# Reading a nanobody interface on a Paracoccus SCP domain protein

The starting design is a 113-residue nanobody (VHH) that sits against its target, an SCP domain-containing protein from Paracoccus, mainly through CDR2. Every structure and outcome here is a computational prediction, untested by experiment.

Target sequence: MVLGAFLGFLAAPALADEGARISTKSVSGNAVRSGTVTCYQTSMRENEAAVRATNATRQARGLSPLKPNPDLAAAAARHACDMAKRGVMSHNGSKSKGPMQRLKKEGYRPSIAAENIAAGPWGQDRVLVEWARSSGHLANILIPQVRHYGIGKAVGADGKTVYWAAVYSAPR

Starting nanobody: DVQLVESGGGLVQPGGSLRLSCAASESTFSSSVWAWYRQGPGEQRELVAVINSNGYTWYADSVKGRFTISRDNAKNMVYLLMSNLRPEDTAVYYCNRLDAKPWGQGTQVTVSS

Numbering is sequential along each chain and follows no antibody scheme. The nanobody's V33 (CDR1), V50 (CDR2) and L98 (CDR3) gather around P70, in a target helix. In CDR2, Y56 and W58 cover the surface from the target's Q41 loop to that helix, while N52, S53 and N54 make hydrogen bonds around the target's E106. From the framework, L47 rests on the target's M44 and D61 forms a salt bridge with its R45. D99 in CDR3 pairs with the target's K67.

Each design below makes substitutions in the parent, meaning the best nanobody so far, and is compared with it.

## 1. Y56L and W58F

Which better describes the Y56L/W58F design: a stronger binder than the parent, or a weaker one?

Result: A much weaker one, by prediction, with no reliable pose.

In the parent, both CDR2 aromatics pack on the target's P70 and A73 and hydrogen-bond to its T42 backbone. Leucine and phenylalanine are smaller and lack side-chain donors, which may explain the loss, though their effects cannot be separated.

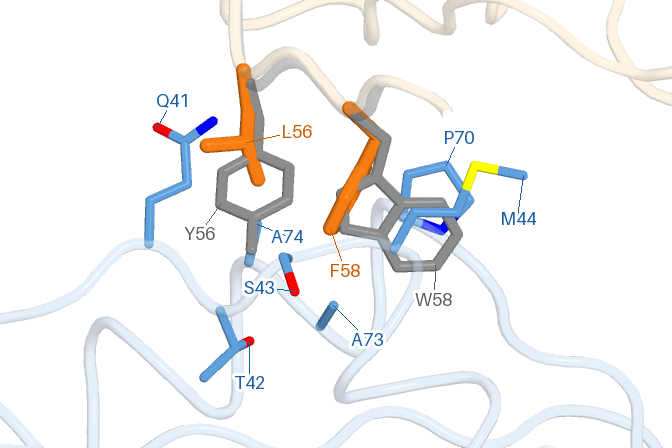
Y56L and W58F overlaid on the parent's pose near target T42, P70 and A73, with old side chains gray, new ones orange and target residues blue. These views use one predicted model apiece and draw its polar contacts as dashes; the text goes by what most predictions agree on, which may be fewer bonds.

## 2. V50F

Is there any binding benefit from V50F?

Result: None. It is predicted to be a serious liability.

The parent's compact V50 packs against the target's P70. With phenylalanine there, no dependable complex emerges. The ring is just as nonpolar but probably too bulky for this space.

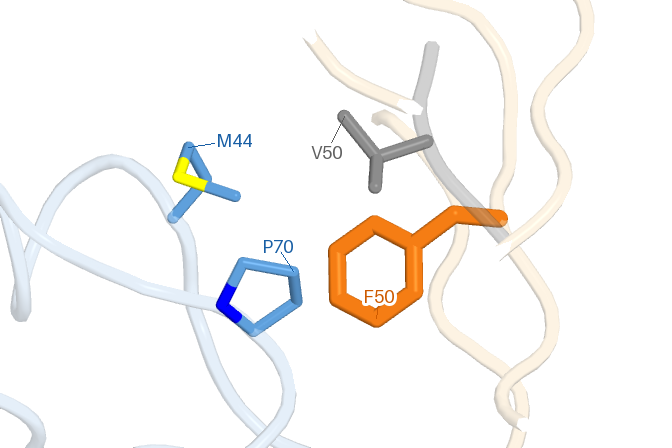
V50F beside target M44 and P70.

## 3. V50I and Y56I

Is the V50I/Y56I design a gain, a loss or neutral for binding?

Result: Predicted to be neutral, so the parent stays.

I50 keeps valine's contact with the target's P70. I56 only grazes target Q41, A74 and R78, giving up tyrosine's packing and its bond to T42. The nanobody's N52 and S53 also lose their bonds to E106, and N54 its bond to K105. The contacts do not explain why this costs so little.

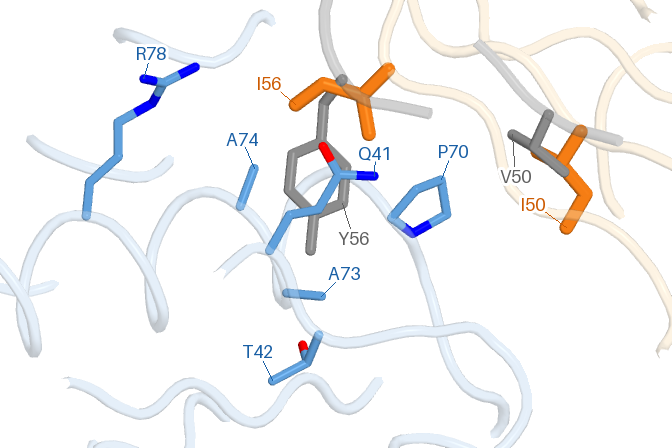
V50I and Y56I with target Q41, T42, P70, A74 and R78.

## 4. W58Y

What is the expected binding outcome of W58Y?

Result: Probably much diminished binding, with no credible pose.

The parent's W58 hydrogen-bonds to the target's T42 backbone and spreads across S43, M44, N47, P68, N69, P70 and A73. Tyrosine is also an aromatic donor, but its smaller ring and differently placed polar group probably cannot do both jobs.

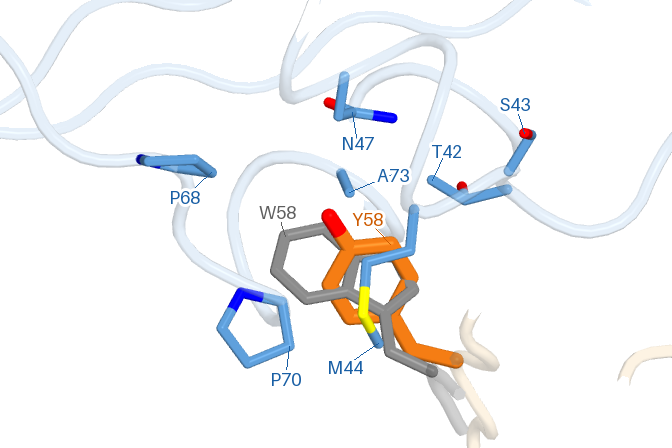
W58Y among target T42, M44, N47, P68, P70 and A73.

## 5. D99R

Is D99R deleterious to binding of the target?

Result: Yes, it is predicted to be strongly deleterious, and the placement becomes uncertain.

The parent's D99 forms a salt bridge from CDR3 to K67, in a target loop. Arginine would bring a positive charge toward that lysine, so repulsion is a plausible cause.

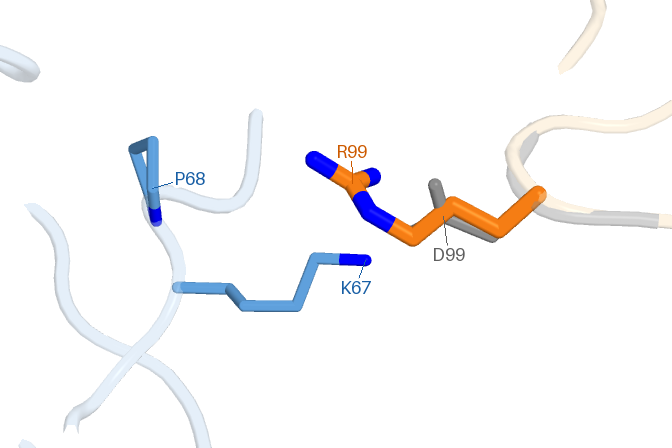
D99R overlaid on the parent's pose near target K67 and P68.

## 6. S53E and L98G

Do S53E and L98G make a stronger binder than the parent, or a weaker one?

Result: A far weaker one is predicted, without a trustworthy pose.

In the parent, S53 hydrogen-bonds to the target's E106 backbone and L98 packs on its P70. Glutamate would put one acid near another, while glycine removes the packing side chain and may loosen CDR3. Either could be responsible.

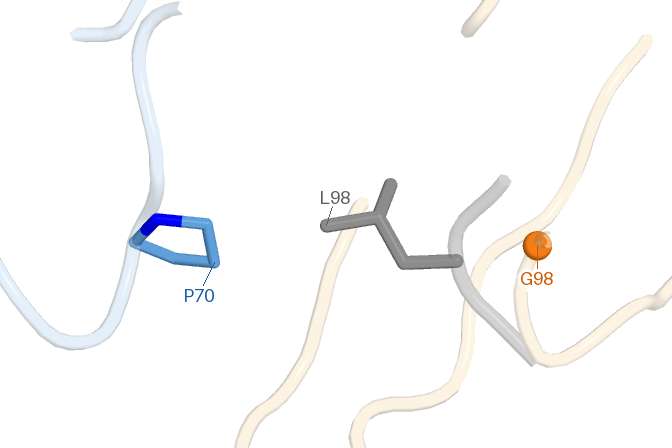
L98G overlaid on the parent's pose beside target P70.

## 7. N52K

Does binding benefit from N52K?

Result: No. It is a major predicted liability and yields no reliable complex.

The parent's N52 in CDR2 hydrogen-bonds to the target's D71 and E106. Lysine complements those acids in charge, but it is longer than asparagine and may not fit where the short amide does.

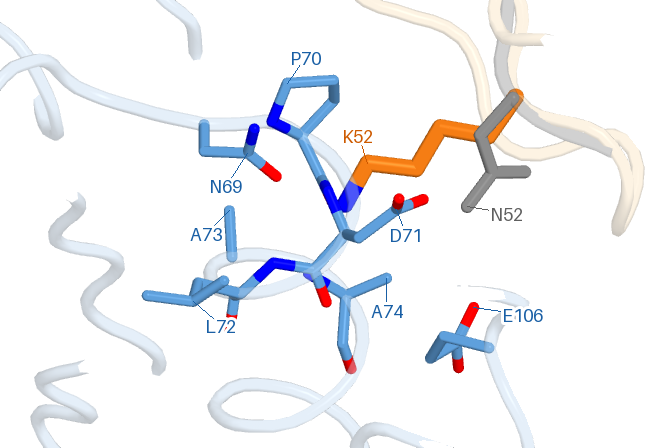
N52K overlaid on the parent's pose near target P70, D71 and E106.

## 8. V33R and N52K

How should V33R with N52K be labelled: gain, loss or neutral?

Result: A large predicted loss, again with no settled pose.

Arginine replaces the small CDR1 valine that packs on the target's P70, putting a long, charged group at a nonpolar contact. Since N52K alone is already so damaging, this shows only that V33R does not rescue it.

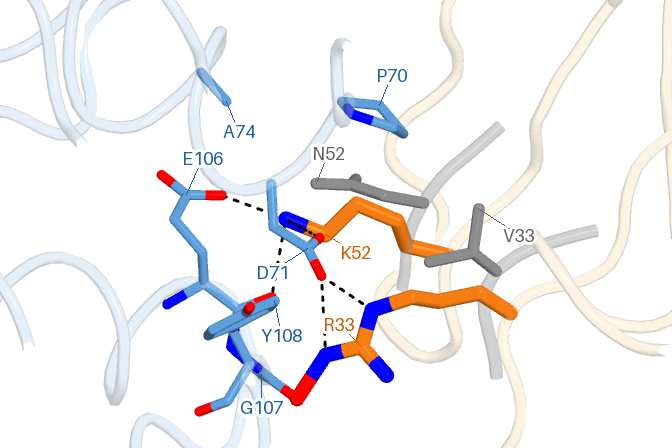
V33R and N52K near target P70, D71 and E106.

## 9. T57W and Y59L

What binding outcome is expected from T57W with Y59L?

Result: Probably improved binding. This design becomes the parent.

Both positions lie in CDR2. W57 keeps the hydrogen bond that T57 makes to the target's Q41, as it can because the bond uses the nanobody's backbone. L59, like Y59, only brushes the target's M44. These unchanged contacts do not explain the gain or show which substitution supplies it.

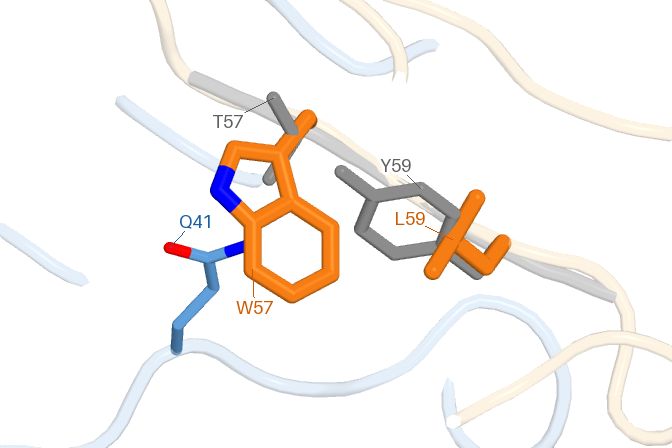
T57W and Y59L with target Q41.

## 10. Y56S and L98M

Are Y56S and L98M together deleterious to binding?

Result: Yes, severely so in the prediction, which finds no convincing pose.

Serine keeps a hydroxyl but probably cannot reach the target's T42 or cover A73 and A74 as tyrosine does. Methionine offers the target's P70 a more flexible partner than leucine. The pair leaves the cause unresolved.

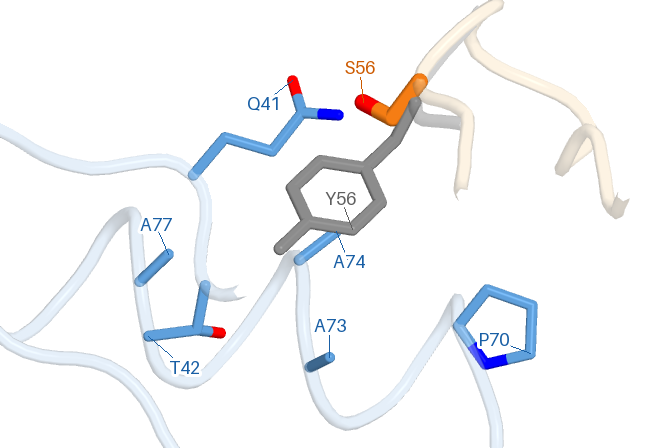
Y56S overlaid on the parent's pose near target Q41, T42, A73 and A74.

## 11. N54R

Is the N54R design better described as a stronger or a weaker binder than the parent?

Result: A stronger one, as modelled. R54 joins W57 and L59 in the new parent.

N54 hydrogen-bonds to the target's K105 backbone and to E106. Arginine gives up the K105 bond but forms a salt bridge with E106 and packs on both E106 and R78. The nanobody's W57 now also packs on the target's Q41. These additions appear to outweigh the nearby positive charge of R78.

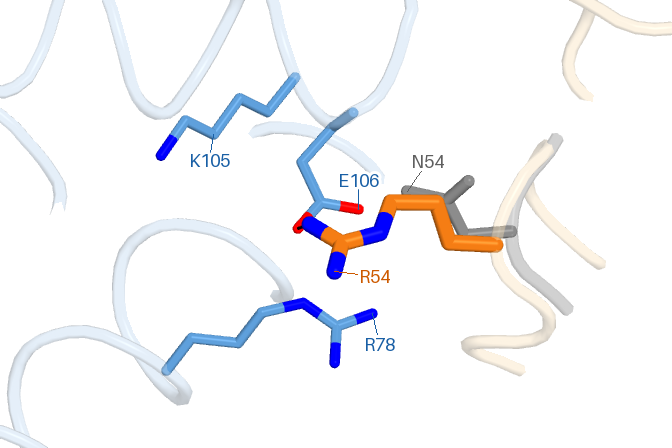
N54R with target R78, K105 and E106.

## 12. V50I and D99I

Is any binding benefit gained from V50I with D99I?

Result: None. The pair is a heavy predicted liability.

I50 still packs on the target's P70. I99 loses aspartate's salt bridge to target K67 and finds no lasting contact, while the nanobody's D61 stops packing on R45. Because V50I is tolerated in design 3, suspicion falls on D99I, though it is not tested alone.

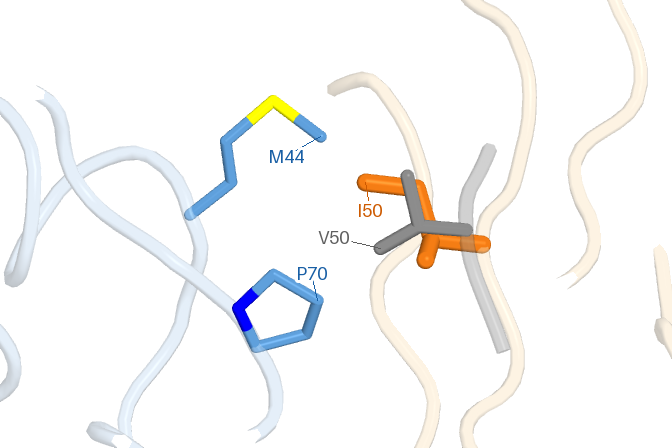
V50I beside target M44 and P70.

## 13. Y56E

Does Y56E count as a gain, a loss or neutral for binding?

Result: A large computed loss, with no dependable placement.

In this parent, Y56 packs on the target's Q41, A73 and A74 and hydrogen-bonds to T42. Glutamate would press a charge against the helix's alanines. Since isoleucine is tolerated in design 3, that charge may matter more than the missing ring.

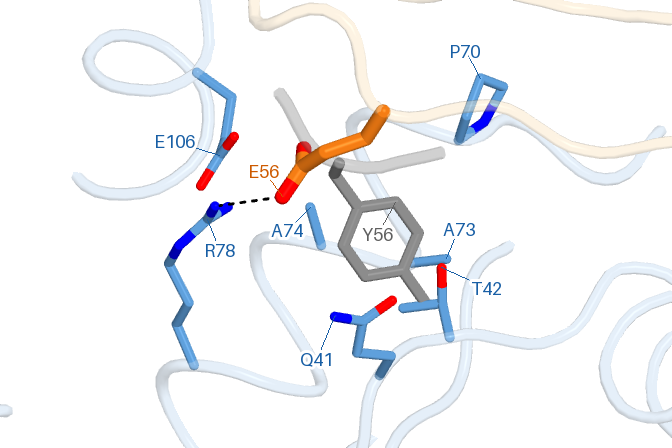
Y56E near target Q41, T42, A73 and A74.

## 14. R54Y and L98T

What is expected for binding with R54Y and L98T?

Result: Probably greatly diminished binding.

Y54 still packs on the target's E106 but loses arginine's salt bridge and its contact with R78. T98, shorter and more polar than leucine, no longer holds against the target's P70. The nanobody's W57 also stops packing on Q41. Both substitutions remove contacts, so either may contribute.

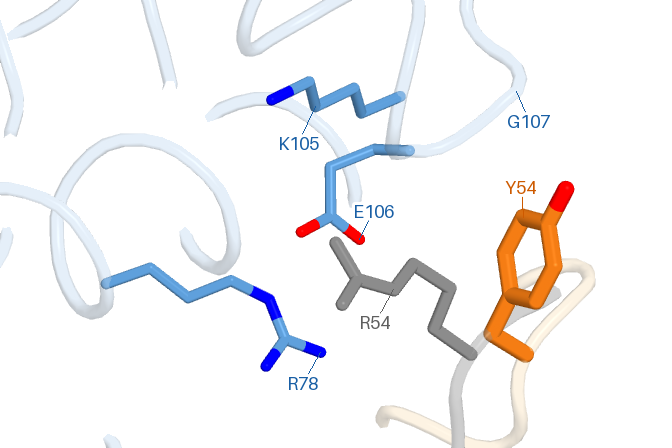
R54Y near target R78, K105 and E106.

## 15. R54Y and W58Y

Is combining R54Y with W58Y deleterious to binding?

Result: Yes, markedly so by prediction, and no pose is reliable.

The pair removes the charge that meets the target's E106 and shrinks the ring spanning M44 and P70. W58Y alone is very damaging in design 4 and could account for the result, so little is learned about Y54.

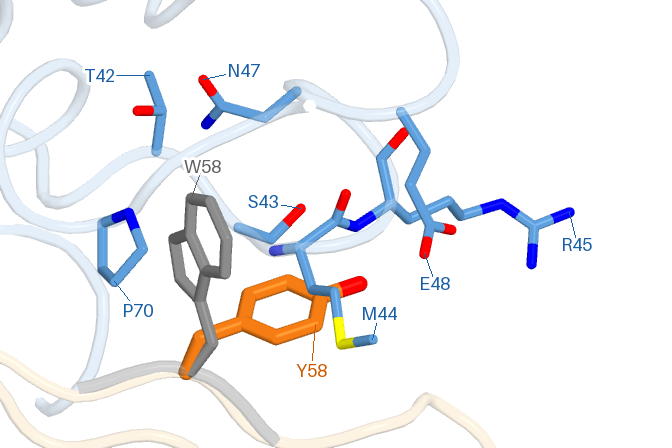
W58Y overlaid on the parent's pose near target T42, M44, N47 and P70.

## 16. L98F

Does L98F give a stronger binder than the parent, or a weaker one?

Result: Neither; it is predicted to bind about equally, and L98 stays.

Phenylalanine packs on the target's P70 as leucine does, suggesting more room here than at position 50. The neighbouring D99 loses its salt bridge to target K67, so that bridge seems dispensable in this setting.

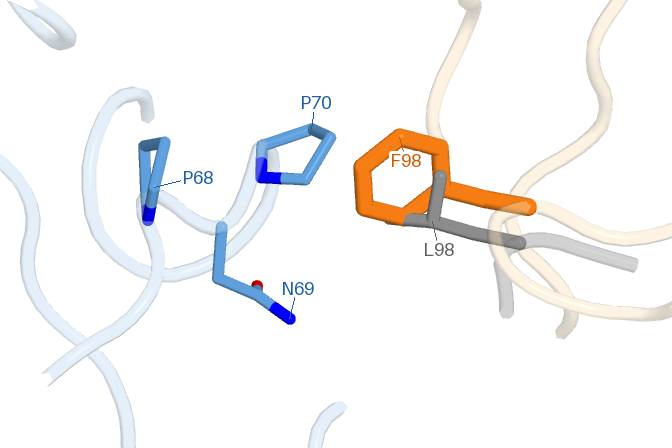
L98F beside target P68, N69 and P70.

## 17. D99Y

Does D99Y bring any binding benefit?

Result: No predicted benefit and no harm, so D99 stays.

Tyrosine trades the salt bridge for packing on the target's K67 and P68 and a hydrogen bond to the P68 backbone. Elsewhere, the nanobody's N52 gains packing on P70 and R54 bonds to the K105 backbone. Against that, R54 leaves R78, Y56 loses a bond to T42 and W57 stops packing on Q41. The exchanges appear to balance.

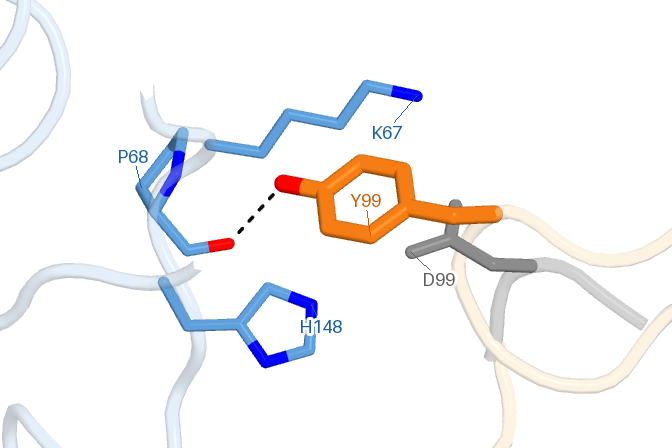
D99Y with target K67, P68 and H148.

## 18. W57T

Is W57T a gain, a loss or neutral for binding?

Result: A predicted loss, so W57 stays.

Restoring threonine keeps the backbone hydrogen bond to the target's Q41 but removes tryptophan's packing on it. The nanobody's R54 also loses contact with target R78. With L59 unchanged, this isolates a contribution from W57, probably through its larger surface.

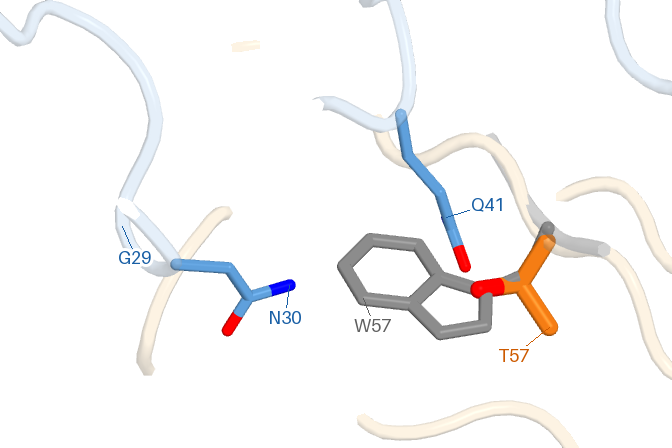
W57T near target G29, N30 and Q41.

## The best design and what the target wants

The best design is number 11, carrying N54R, T57W and Y59L. It is predicted to bind far better than the start, and its interface is modelled with confidence.

Final nanobody: DVQLVESGGGLVQPGGSLRLSCAASESTFSSSVWAWYRQGPGEQRELVAVINSRGYWWLADSVKGRFTISRDNAKNMVYLLMSNLRPEDTAVYYCNRLDAKPWGQGTQVTVSS

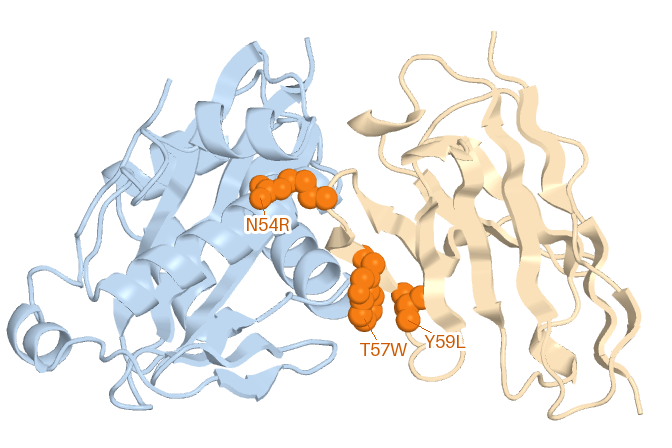
The final complex, with the target pale blue, the nanobody pale orange and the side chains that differ from the start as orange spheres.

The predictions favor a broad aromatic surface in CDR2. W58 spans the target's T42 to P70 surface, and even tyrosine substitutes poorly. W57 adds packing on target Q41, while the value of L59 is unresolved. Position 56 is best left as tyrosine, although isoleucine is tolerated alongside V50I.

Around the target's P70, they favor nonpolar side chains sized to the space: valine or perhaps isoleucine at 50, and leucine or phenylalanine at 98. V33, and the framework's L47 and D61, keep their contacts but are not tested individually.

At the target's D71 and E106, they favor a short amide at 52 and arginine at 54, so positive charge helps only when suitably placed. Near the target's K67, position 99 accepts either a salt-bridging aspartate or a packing tyrosine.

The predictions argue against phenylalanine at 50, lysine at 52, glutamate at 56, a smaller ring at 58 and arginine at 99.